# Reading a nanobody interface with thioredoxin

Target, a thioredoxin from Eubacteriaceae: MKQFRDISDIKEAICQDNFFILVFSSSNCNVCISVKENIQHLLNKYPYLNFYQVPIDELPAASGDFLVFTVPTVALFHQGKEVYRASRFIPFKELEDKILFYNENL

Starting binder, a 125-residue nanobody: QVQLQESGGGLVQAGGSLRLSCAASGRTDSIGYIGWFRKAPGKEREFVAAIDWSDGSTYYADSVKGRFAFSRDNAKNTVYLQMNSLKPEDTAVYYCVALVISSNPDDPNEVKRYWGQGTQVTVSS

Backbone model:
């Protein structure tokens, strides 16, 4: 799981990727720990799916660039478009259904 | 399509108050979140406050907690940001932003973003 210290590095890495998840988190967020663990289980099932952690308490510019209002926020991207977002209480069944749908269209 | 119109910015002395308004029009039934971001010269755009449209939960940046209060008028599709105890560091252009989570039959999952024009808030010392 890749963690960044500069918003431009996040954007550069994402620019090369057609299918990925951003997880917006903070260091004081206990729910974020559980969300990251669940996403890691999903990534073990879907090896072509990349996962990037964005600590918005360390990178507040990411809040503005990705319009993040709260943490945890999970966003799925396919071919440069954000195609799923959930915040606070992440419905992992719904997230996995979206992963399966877009995985067929890589 | 969602259109956002901000108002209520202006010049105020430190310790003063302003109330920002953001009126939403168009296909407002698809809004997931609406909130405020601000941009000051030489700084990155920063989150200020937001409301989850579905359940009314509100969120605040730590820098404004206890000083700013979010409210909404469902009859007018309008949200308000009451800004109290203003400081010079609150000086910025404030943008209303709406996040539409599901919007298009041809791309039914695409998340779209709509921005207002921004309103200037200037807090003098």
């Amino acid at each position: 799981m890749k963690q960044f210290r500069d918003i431009s590095d996040i954007k550069e890495a994402i620019c090369q990727d057609n299918f990925f998840i951003l997880v917006f988190s903070s260091s004081n967020c206990n729910v974020c720990i559980s969300v990251k663990e669940n996403i890691q289980h999903l990534l073990n099932k879907y090896p072509y799916l990349n996962f990037y952690q964005v600590p918005i308490d360390e990178l507040p510019a990411a809040s503005g660039d990705f319009l993040v209002f709260t943490v945890p926020t999970v966003a799925l991207f396919h071919q440069g478009k954000e195609v799923y977002r959930a915040s606070r209480f992440i419905p992992f069944k719904e997230l996995e259904d979206k992963i399966l749908f877009y995985n067929e269209n890589l | 399509q969602v259109q956002l119109q901000e108002s209520g910015g202006g010049l105020v002395q430190a310790g003063g108050s302003l109330r920002l308004s953001c009126a939403a029009s168009g296909r407002t039934d698809s809004i997931g979140y609406i909130g405020w971001f601000r941009k000051a010269p030489g700084k990155e755009r920063e989150f200020v406050a937001a409301i989850d449209w579905s359940d009314g939960s509100t969120y605040y940046a730590d820098s404004v907690k206890g000083r700013f209060a979010f409210s909404r008028d469902n009859a007018k599709n309008t949200v308000y940001l009451q800004m109290n105890s203003l400081k010079p560091e609150d000086t910025a252009v404030y943008y209303c932003v709406a996040l539409v989570i599901s919007s298009n039959p041809d791309d039914p999952n695409e998340v779209k973003r709509y921005w207002g024009q921004g309103t200037q808030v200037t807090v003098s010392s």

The site on the target included a helical stretch from Pro60 to Phe66, the following loop bearing Leu67, Phe69 and Thr70, and a strand from Lys81 to Arg85. Loop residue Arg88 and the helical residues Lys98, Phe101 and Tyr102 completed it. The nanobody met this surface with its framework and its three variable loops, CDR1 to CDR3.

All structures and outcomes here came from computer prediction and scoring of the interface, not from measurement. Each trial made replacements in the template, the best binder up to that point. Residues are numbered sequentially along each chain rather than by an antibody convention.

## Trial 1: L99G

The binder's Leu99, in CDR3, rested against the target's Leu67, Phe69 and Arg85. With glycine there, the design was far inferior by the score and had no reliable pose. Removing the side chain probably left a cavity beside two hydrophobic residues and loosened the loop.

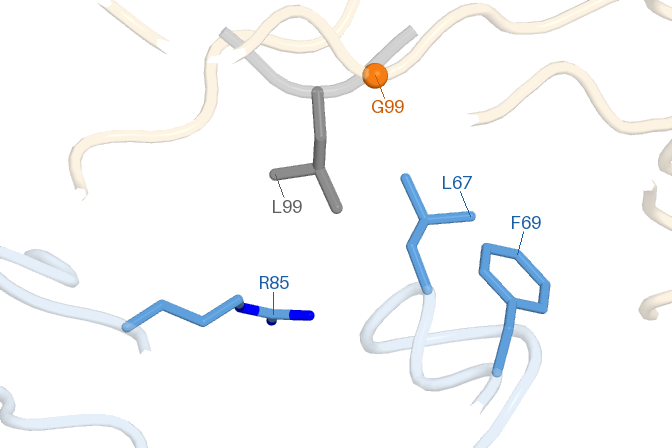
L99G beside target Leu67, Phe69 and Arg85, with the old side chain gray, the new one orange and target residues blue. Only one of the repeated predictions is pictured each time, with dashes for its possible hydrogen bonds; a bond that most other predictions lack is treated as absent in the text.

## Trial 2: L99T

The same leucine, lying against the target's Leu67, Phe69 and Arg85, became threonine. This variant underperformed badly in silico and could not be placed with confidence. Threonine is shorter and carries a hydroxyl, so it likely covered the nonpolar patch poorly.

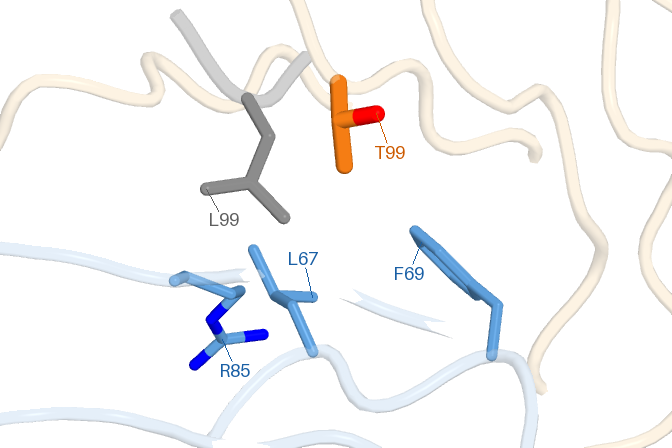
L99T with target Leu67, Phe69 and Arg85.

## Trial 3: N109L

Asn109 in the binder's CDR3 touched the target's Val83 and Lys98 and hydrogen-bonded to Lys98 and Tyr102. Leucine scored about level with the template, which was kept.

Leu109 only grazed Val83 and Tyr102. Elsewhere, binder Ile101 met target Arg85, binder Val111 met target Val83, and binder Asn104 formed a backbone hydrogen bond with target Lys98. The binder's Val97 lost the target's Leu67, and its Asp107 lost a salt bridge to Lys81. Gains and losses apparently balanced.

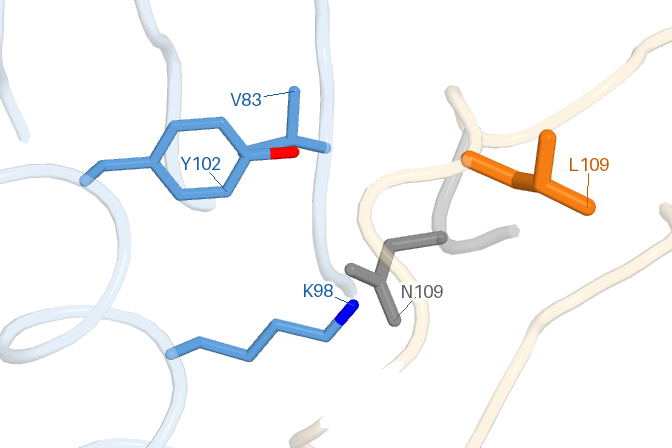
N109L with target Val83, Lys98 and Tyr102.

## Trial 4: V111H

The binder's Val111, in CDR3, lay against the target's strand residue Glu82, and their backbones shared a hydrogen bond. Histidine proved far inferior by the score, leaving the pose uncertain. Valine favors an extended backbone, and a larger, polar ring may have upset this strand-like pairing.

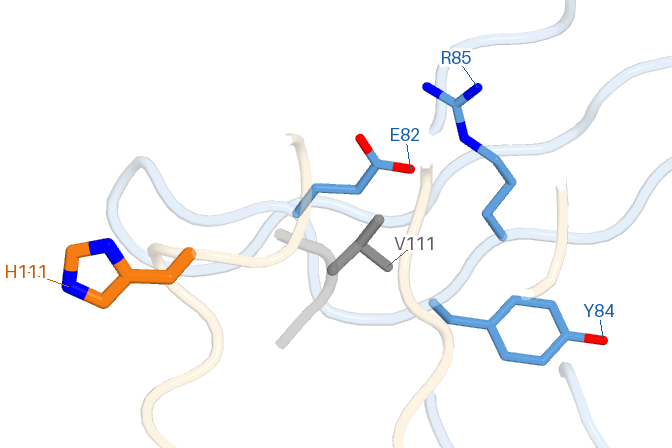
V111H overlaid on the template's pose, with target Glu82, Tyr84 and Arg85.

## Trial 5: Y33L/L99R/E110D

In the binder, Tyr33 of CDR1 touched the target's Phe69, Leu99 touched Leu67, Phe69 and Arg85, and Glu110 of CDR3 touched Lys81. The triple replacement greatly underperformed in silico, and no dependable pose emerged. Arginine at 99 would bring positive charge to a hydrophobic patch beside Arg85, a plausible cause, but the three effects could not be separated.

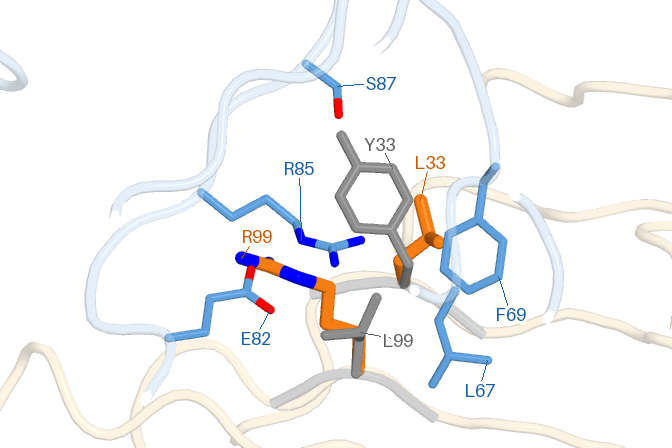
L99R and Y33L overlaid on the template's pose, with target Leu67, Phe69, Glu82, Arg85 and Ser87.

## Trial 6: N109Q/E110Y/R113W

Three CDR3 residues changed together. Asn109 had hydrogen-bonded to the target's Lys98 and Tyr102, and Glu110 had touched Lys81. Arg113 had lain against the target's Leu67 and formed a salt bridge with Glu82, despite sitting near the like-charged Arg85.

By the score, the result was much inferior, with no trustworthy pose. Tryptophan could not retain the salt bridge, and two bulky rings may have crowded the strand, though neither could be blamed individually.

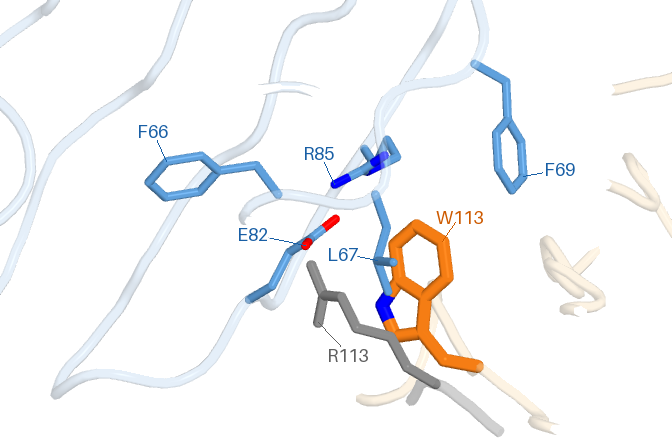
R113W with target Phe66, Leu67, Phe69, Glu82 and Arg85.

## Trial 7: N109T

Threonine replaced the binder's Asn109, the hydrogen-bond partner of the target's Lys98 and Tyr102. The variant roughly matched the template in silico and was not adopted.

Thr109 merely brushed Val83 and Tyr102. Binder Val97 again lost target Leu67, and binder Asp107 lost its salt bridge to target Lys81. That salt bridge and the asparagine's hydrogen bonds evidently counted for little, perhaps because water competes well for exposed polar groups.

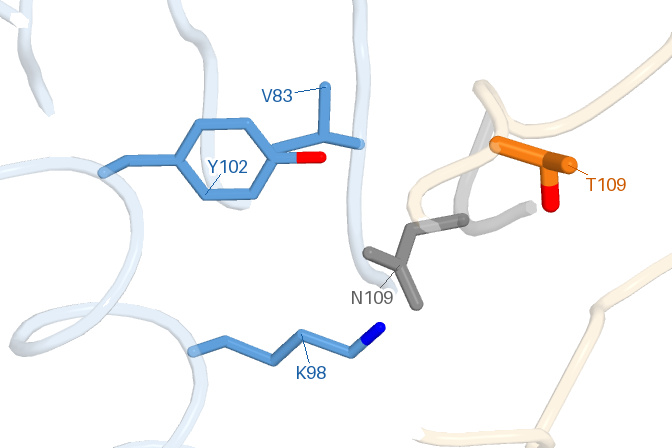
N109T with target Val83, Lys98 and Tyr102.

## Trial 8: V111N

Asparagine took the place of the binder's Val111, which paired with the target's Glu82 through the backbone. The design underperformed severely in silico, and its position on the target was unresolved. Since asparagine is close to valine in size, bulk alone seemed an insufficient explanation. Both it and histidine lack valine's nonpolar, beta-branched shape.

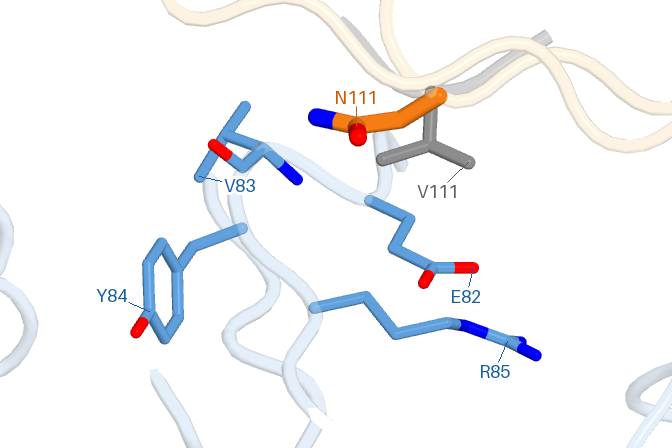
V111N overlaid on the template's pose, with target Glu82, Val83, Tyr84 and Arg85.

## Trial 9: A50L/D107L/N109E

The binder's Ala50, in CDR2, touched the target's Phe69. In CDR3, Asp107 formed a salt bridge with Lys81, and Asn109 hydrogen-bonded to Lys98 and Tyr102. Replacing all three gave a far inferior score and no credible pose. Those polar links had already been lost at little cost, so crowding of Phe69 by Leu50 was one possibility, although it was never tested alone.

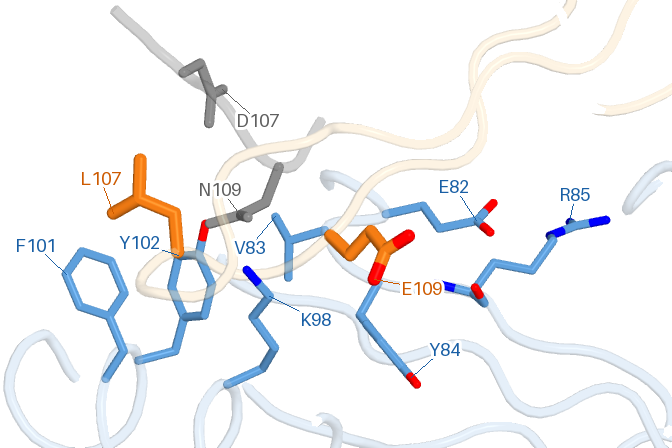
N109E and D107L overlaid on the template's pose, with target Glu82 to Arg85, Lys98, Phe101 and Tyr102.

## Trial 10: Y33G

Glycine removed the ring of the binder's Tyr33, which had rested on the target's Phe69. The score was essentially unchanged, and the template stayed.

Gly33 scarcely reached Phe69, and the pose shifted. The binder's Phe47 moved from the target's Phe69 to Ser63 and Gly64, and its Asp52 gained a hydrogen bond to Thr70. Binder Glu44 and Tyr59 lost target Ala61 and Thr70, respectively. The ring thus appeared dispensable, possibly because the nanobody could resettle without it.

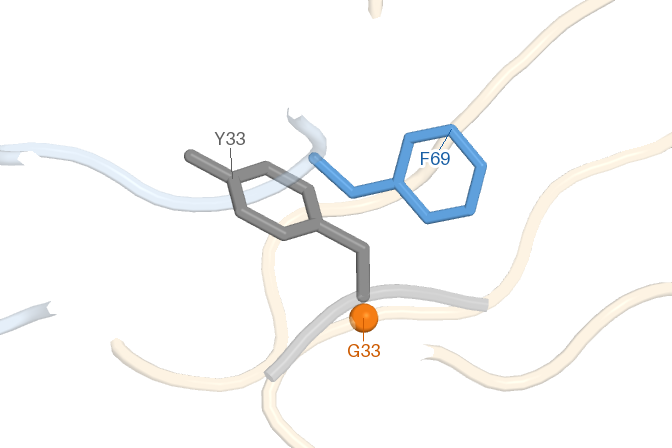
Y33G with target Phe69, showing the old binder laid onto the new pose.

## Trial 11: Y33R

The binder's Tyr33, next to the target's Phe69, now became arginine. This design was greatly inferior by the score and lacked a convincing pose. As glycine had been tolerated, losing the ring was an unlikely cause. A long cation probably suited a surface bearing Arg85 and Arg88 poorly.

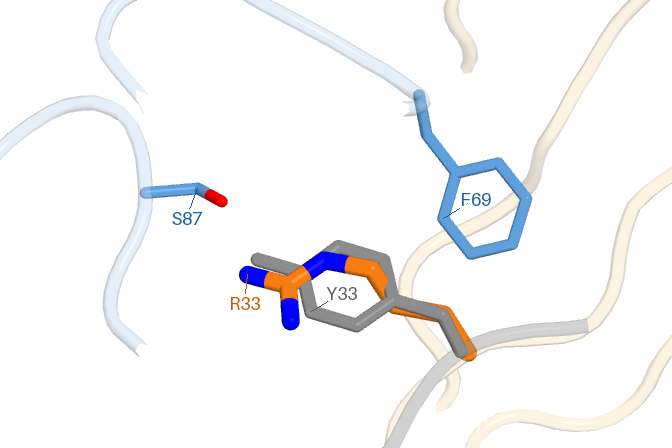
Y33R overlaid on the template's pose, with target Phe69 and Ser87.

## Trial 12: D55Q

Asp55 in the binder's CDR2 formed a salt bridge with the target's Arg88. Neutral glutamine performed on a par with it in silico, so the template remained.

Gln55 had no lasting contact with the target. The hydrogen bond from binder Tyr59 to Arg88 also disappeared, as did the salt bridge from binder Asp107 to target Lys81. These polar links seemed to contribute little.

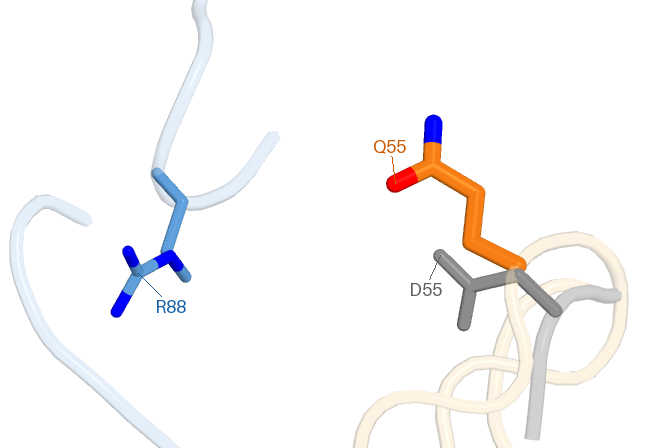
D55Q with target Arg88.

## Trial 13: N109F

Phenylalanine replaced the binder's Asn109, which had contacted the target's Val83, Lys98 and Tyr102. The variant outperformed the template in silico and succeeded it.

Phe109 lay against Lys98, Phe101 and Tyr102 on the target's helix, while binder Glu44 lost target Ala61. A broad ring could probably cover the two aromatic residues and the lysine's hydrocarbon stem, which neither leucine nor threonine had managed.

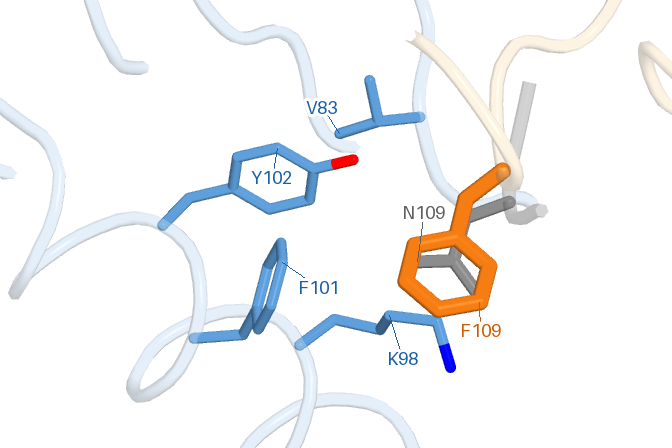
N109F with target Val83, Lys98, Phe101 and Tyr102.

## Trial 14: E110Y

In the template carrying Phe109, the binder's Glu110 touched the target's Lys81. Tyrosine here underperformed by a wide margin in silico, with no well-defined pose. The ring may have crowded the strand pairing next door, or removed useful negative charge near the lysine. This replacement might also have been enough to explain trial 6.

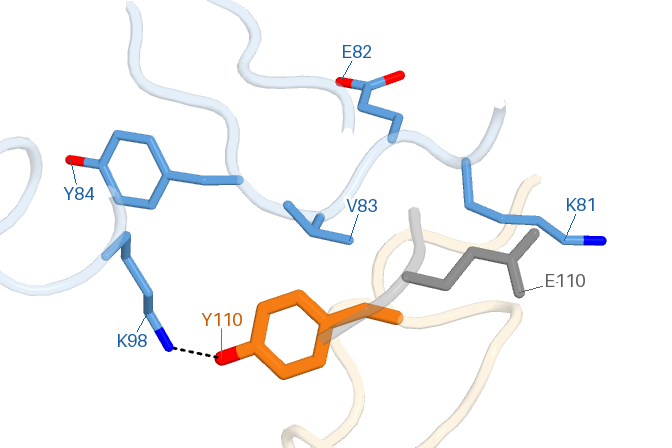
E110Y with target Lys81 to Tyr84 and Lys98.

## Trial 15: Y33D

Aspartate was substituted for the binder's Tyr33, the CDR1 neighbor of the target's Phe69. It was superior by the score, and the new template carried Y33D/N109F.

Asp33 still touched Phe69, and binder Glu44 regained target Ala61. No new salt bridge appeared, so the contacts did not fully explain the gain. Longer-range attraction to the target's arginines would fit the series, with aspartate favored, glycine comparable to tyrosine, and arginine disfavored.

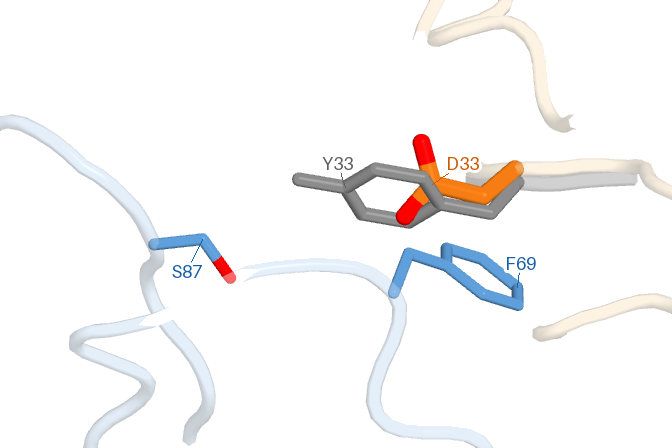
Y33D with target Phe69 and Ser87.

## Trial 16: G56D/L99I/K112H

The binder's Gly56 in CDR2 and Lys112 in CDR3 had no stable target contacts, whereas Leu99 touched Leu67, Phe69 and Arg85. Together the replacements left the score about even and were not retained.

Ile99 kept all three contacts, and Asp56 and His112 made none. Unlike glycine or threonine, isoleucine preserved leucine's hydrophobic bulk, which likely explained why it was accommodated.

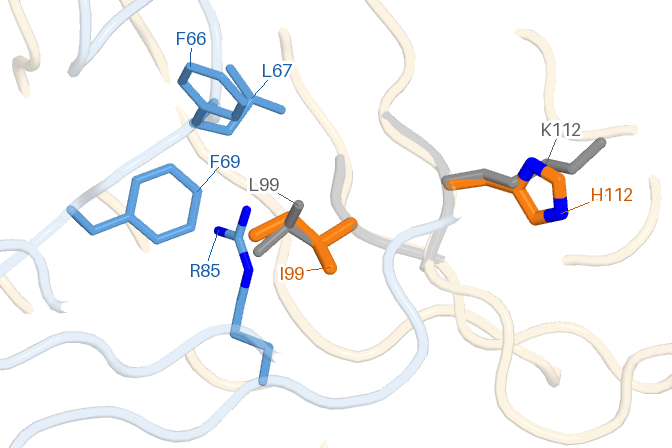
L99I and K112H with target Phe66, Leu67, Phe69 and Arg85.

## Trial 17: S103T

Ser103 in the binder's CDR3 made no persistent contact with the target. Threonine was comparable in silico, and the template stood. Thr103 also stayed clear of the target, so its extra methyl group presumably had little to act on.

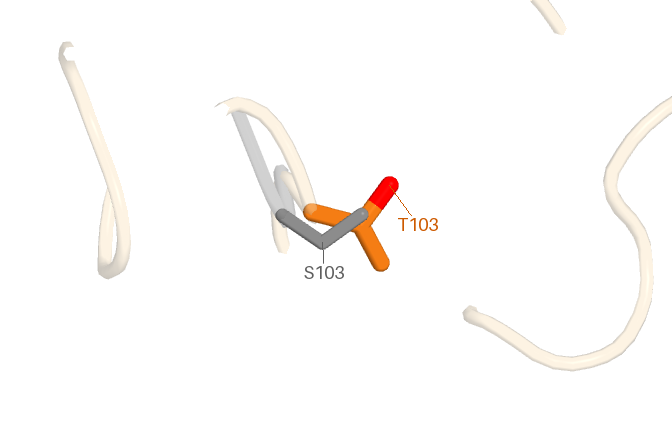
S103T, with no target residue near enough to be drawn.

## Trial 18: V111N

This replacement returned in the Y33D/N109F template, where the binder's Val111 still paired with the target's Glu82. Once more the variant was far inferior by the score and could not be positioned reliably. The gains elsewhere had apparently not relieved the need for a strand-favoring, nonpolar residue here.

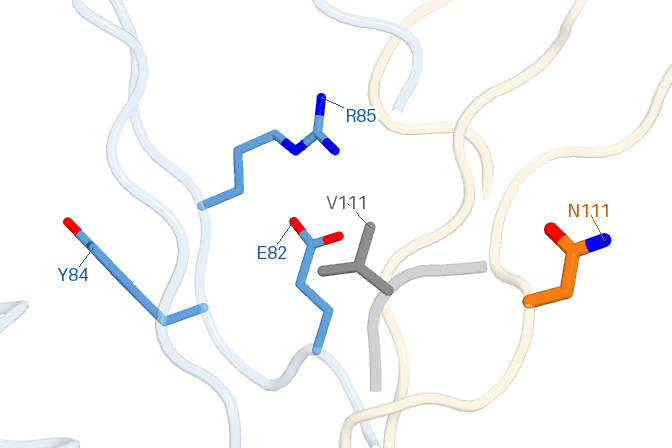
V111N overlaid on the template's pose, with target Glu82, Tyr84 and Arg85.

## Trial 19: G32E/D52N/L99I

The binder's Gly32, in CDR1, had no regular target contact. Asp52 in CDR2 formed a salt bridge with the target's Arg88, and Leu99 touched Leu67, Phe69 and Arg85. The combination outperformed the template in silico and was carried forward.

Neither Glu32 nor Asn52 held a steady contact, Ile99 kept leucine's partners, and binder Val111 gained target Tyr84. Subtly better packing or a more favorable placement of charge might have helped, but no single replacement could be credited.

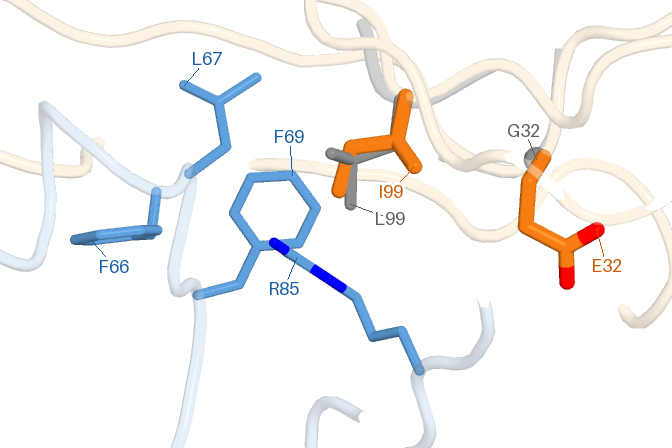
L99I and G32E with target Phe66, Leu67, Phe69 and Arg85.

## The resulting design

The best design overall carried G32E/Y33D/D52N/L99I/N109F: QVQLQESGGGLVQAGGSLRLSCAASGRTDSIEDIGWFRKAPGKEREFVAAINWSDGSTYYADSVKGRFAFSRDNAKNTVYLQMNSLKPEDTAVYYCVAIVISSNPDDPFEVKRYWGQGTQVTVSS

It was far superior to the starting nanobody by the score, although its predicted interface was only moderately confident.

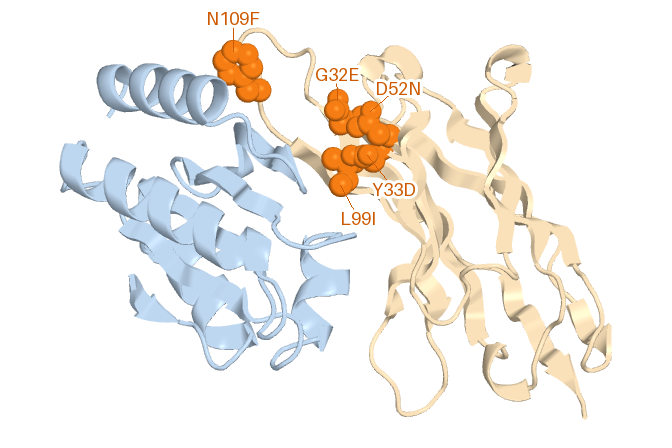
The whole final complex, with the target pale blue, the binder pale orange and side chains differing from the start as orange spheres.

## What this target wants from a binder

The predictions favored thorough coverage of the target's Leu67 and Phe69. The binder's Phe37, Phe47, Ala50, Tyr59, Val97, Ile99 and Trp115 surrounded this pair, though most were never varied. Position 99 called for leucine or isoleucine, while glycine and threonine were strongly disfavored.

Along the target's strand, the models favored keeping binder Val111 paired with Glu82, and Glu110 beside Lys81. Histidine or asparagine at 111 and tyrosine at 110 were the replacements to avoid. Binder Arg113 and Arg45 formed final salt bridges with target Glu82 and Asp65, respectively, but neither was tested alone. The salt bridges to the target's Arg88 appeared expendable.

Finally, the predictions preferred phenylalanine at binder position 109, against the target's Lys98, Phe101 and Tyr102. At position 33, beside the target's Phe69, they favored a small acidic side chain and strongly disfavored arginine.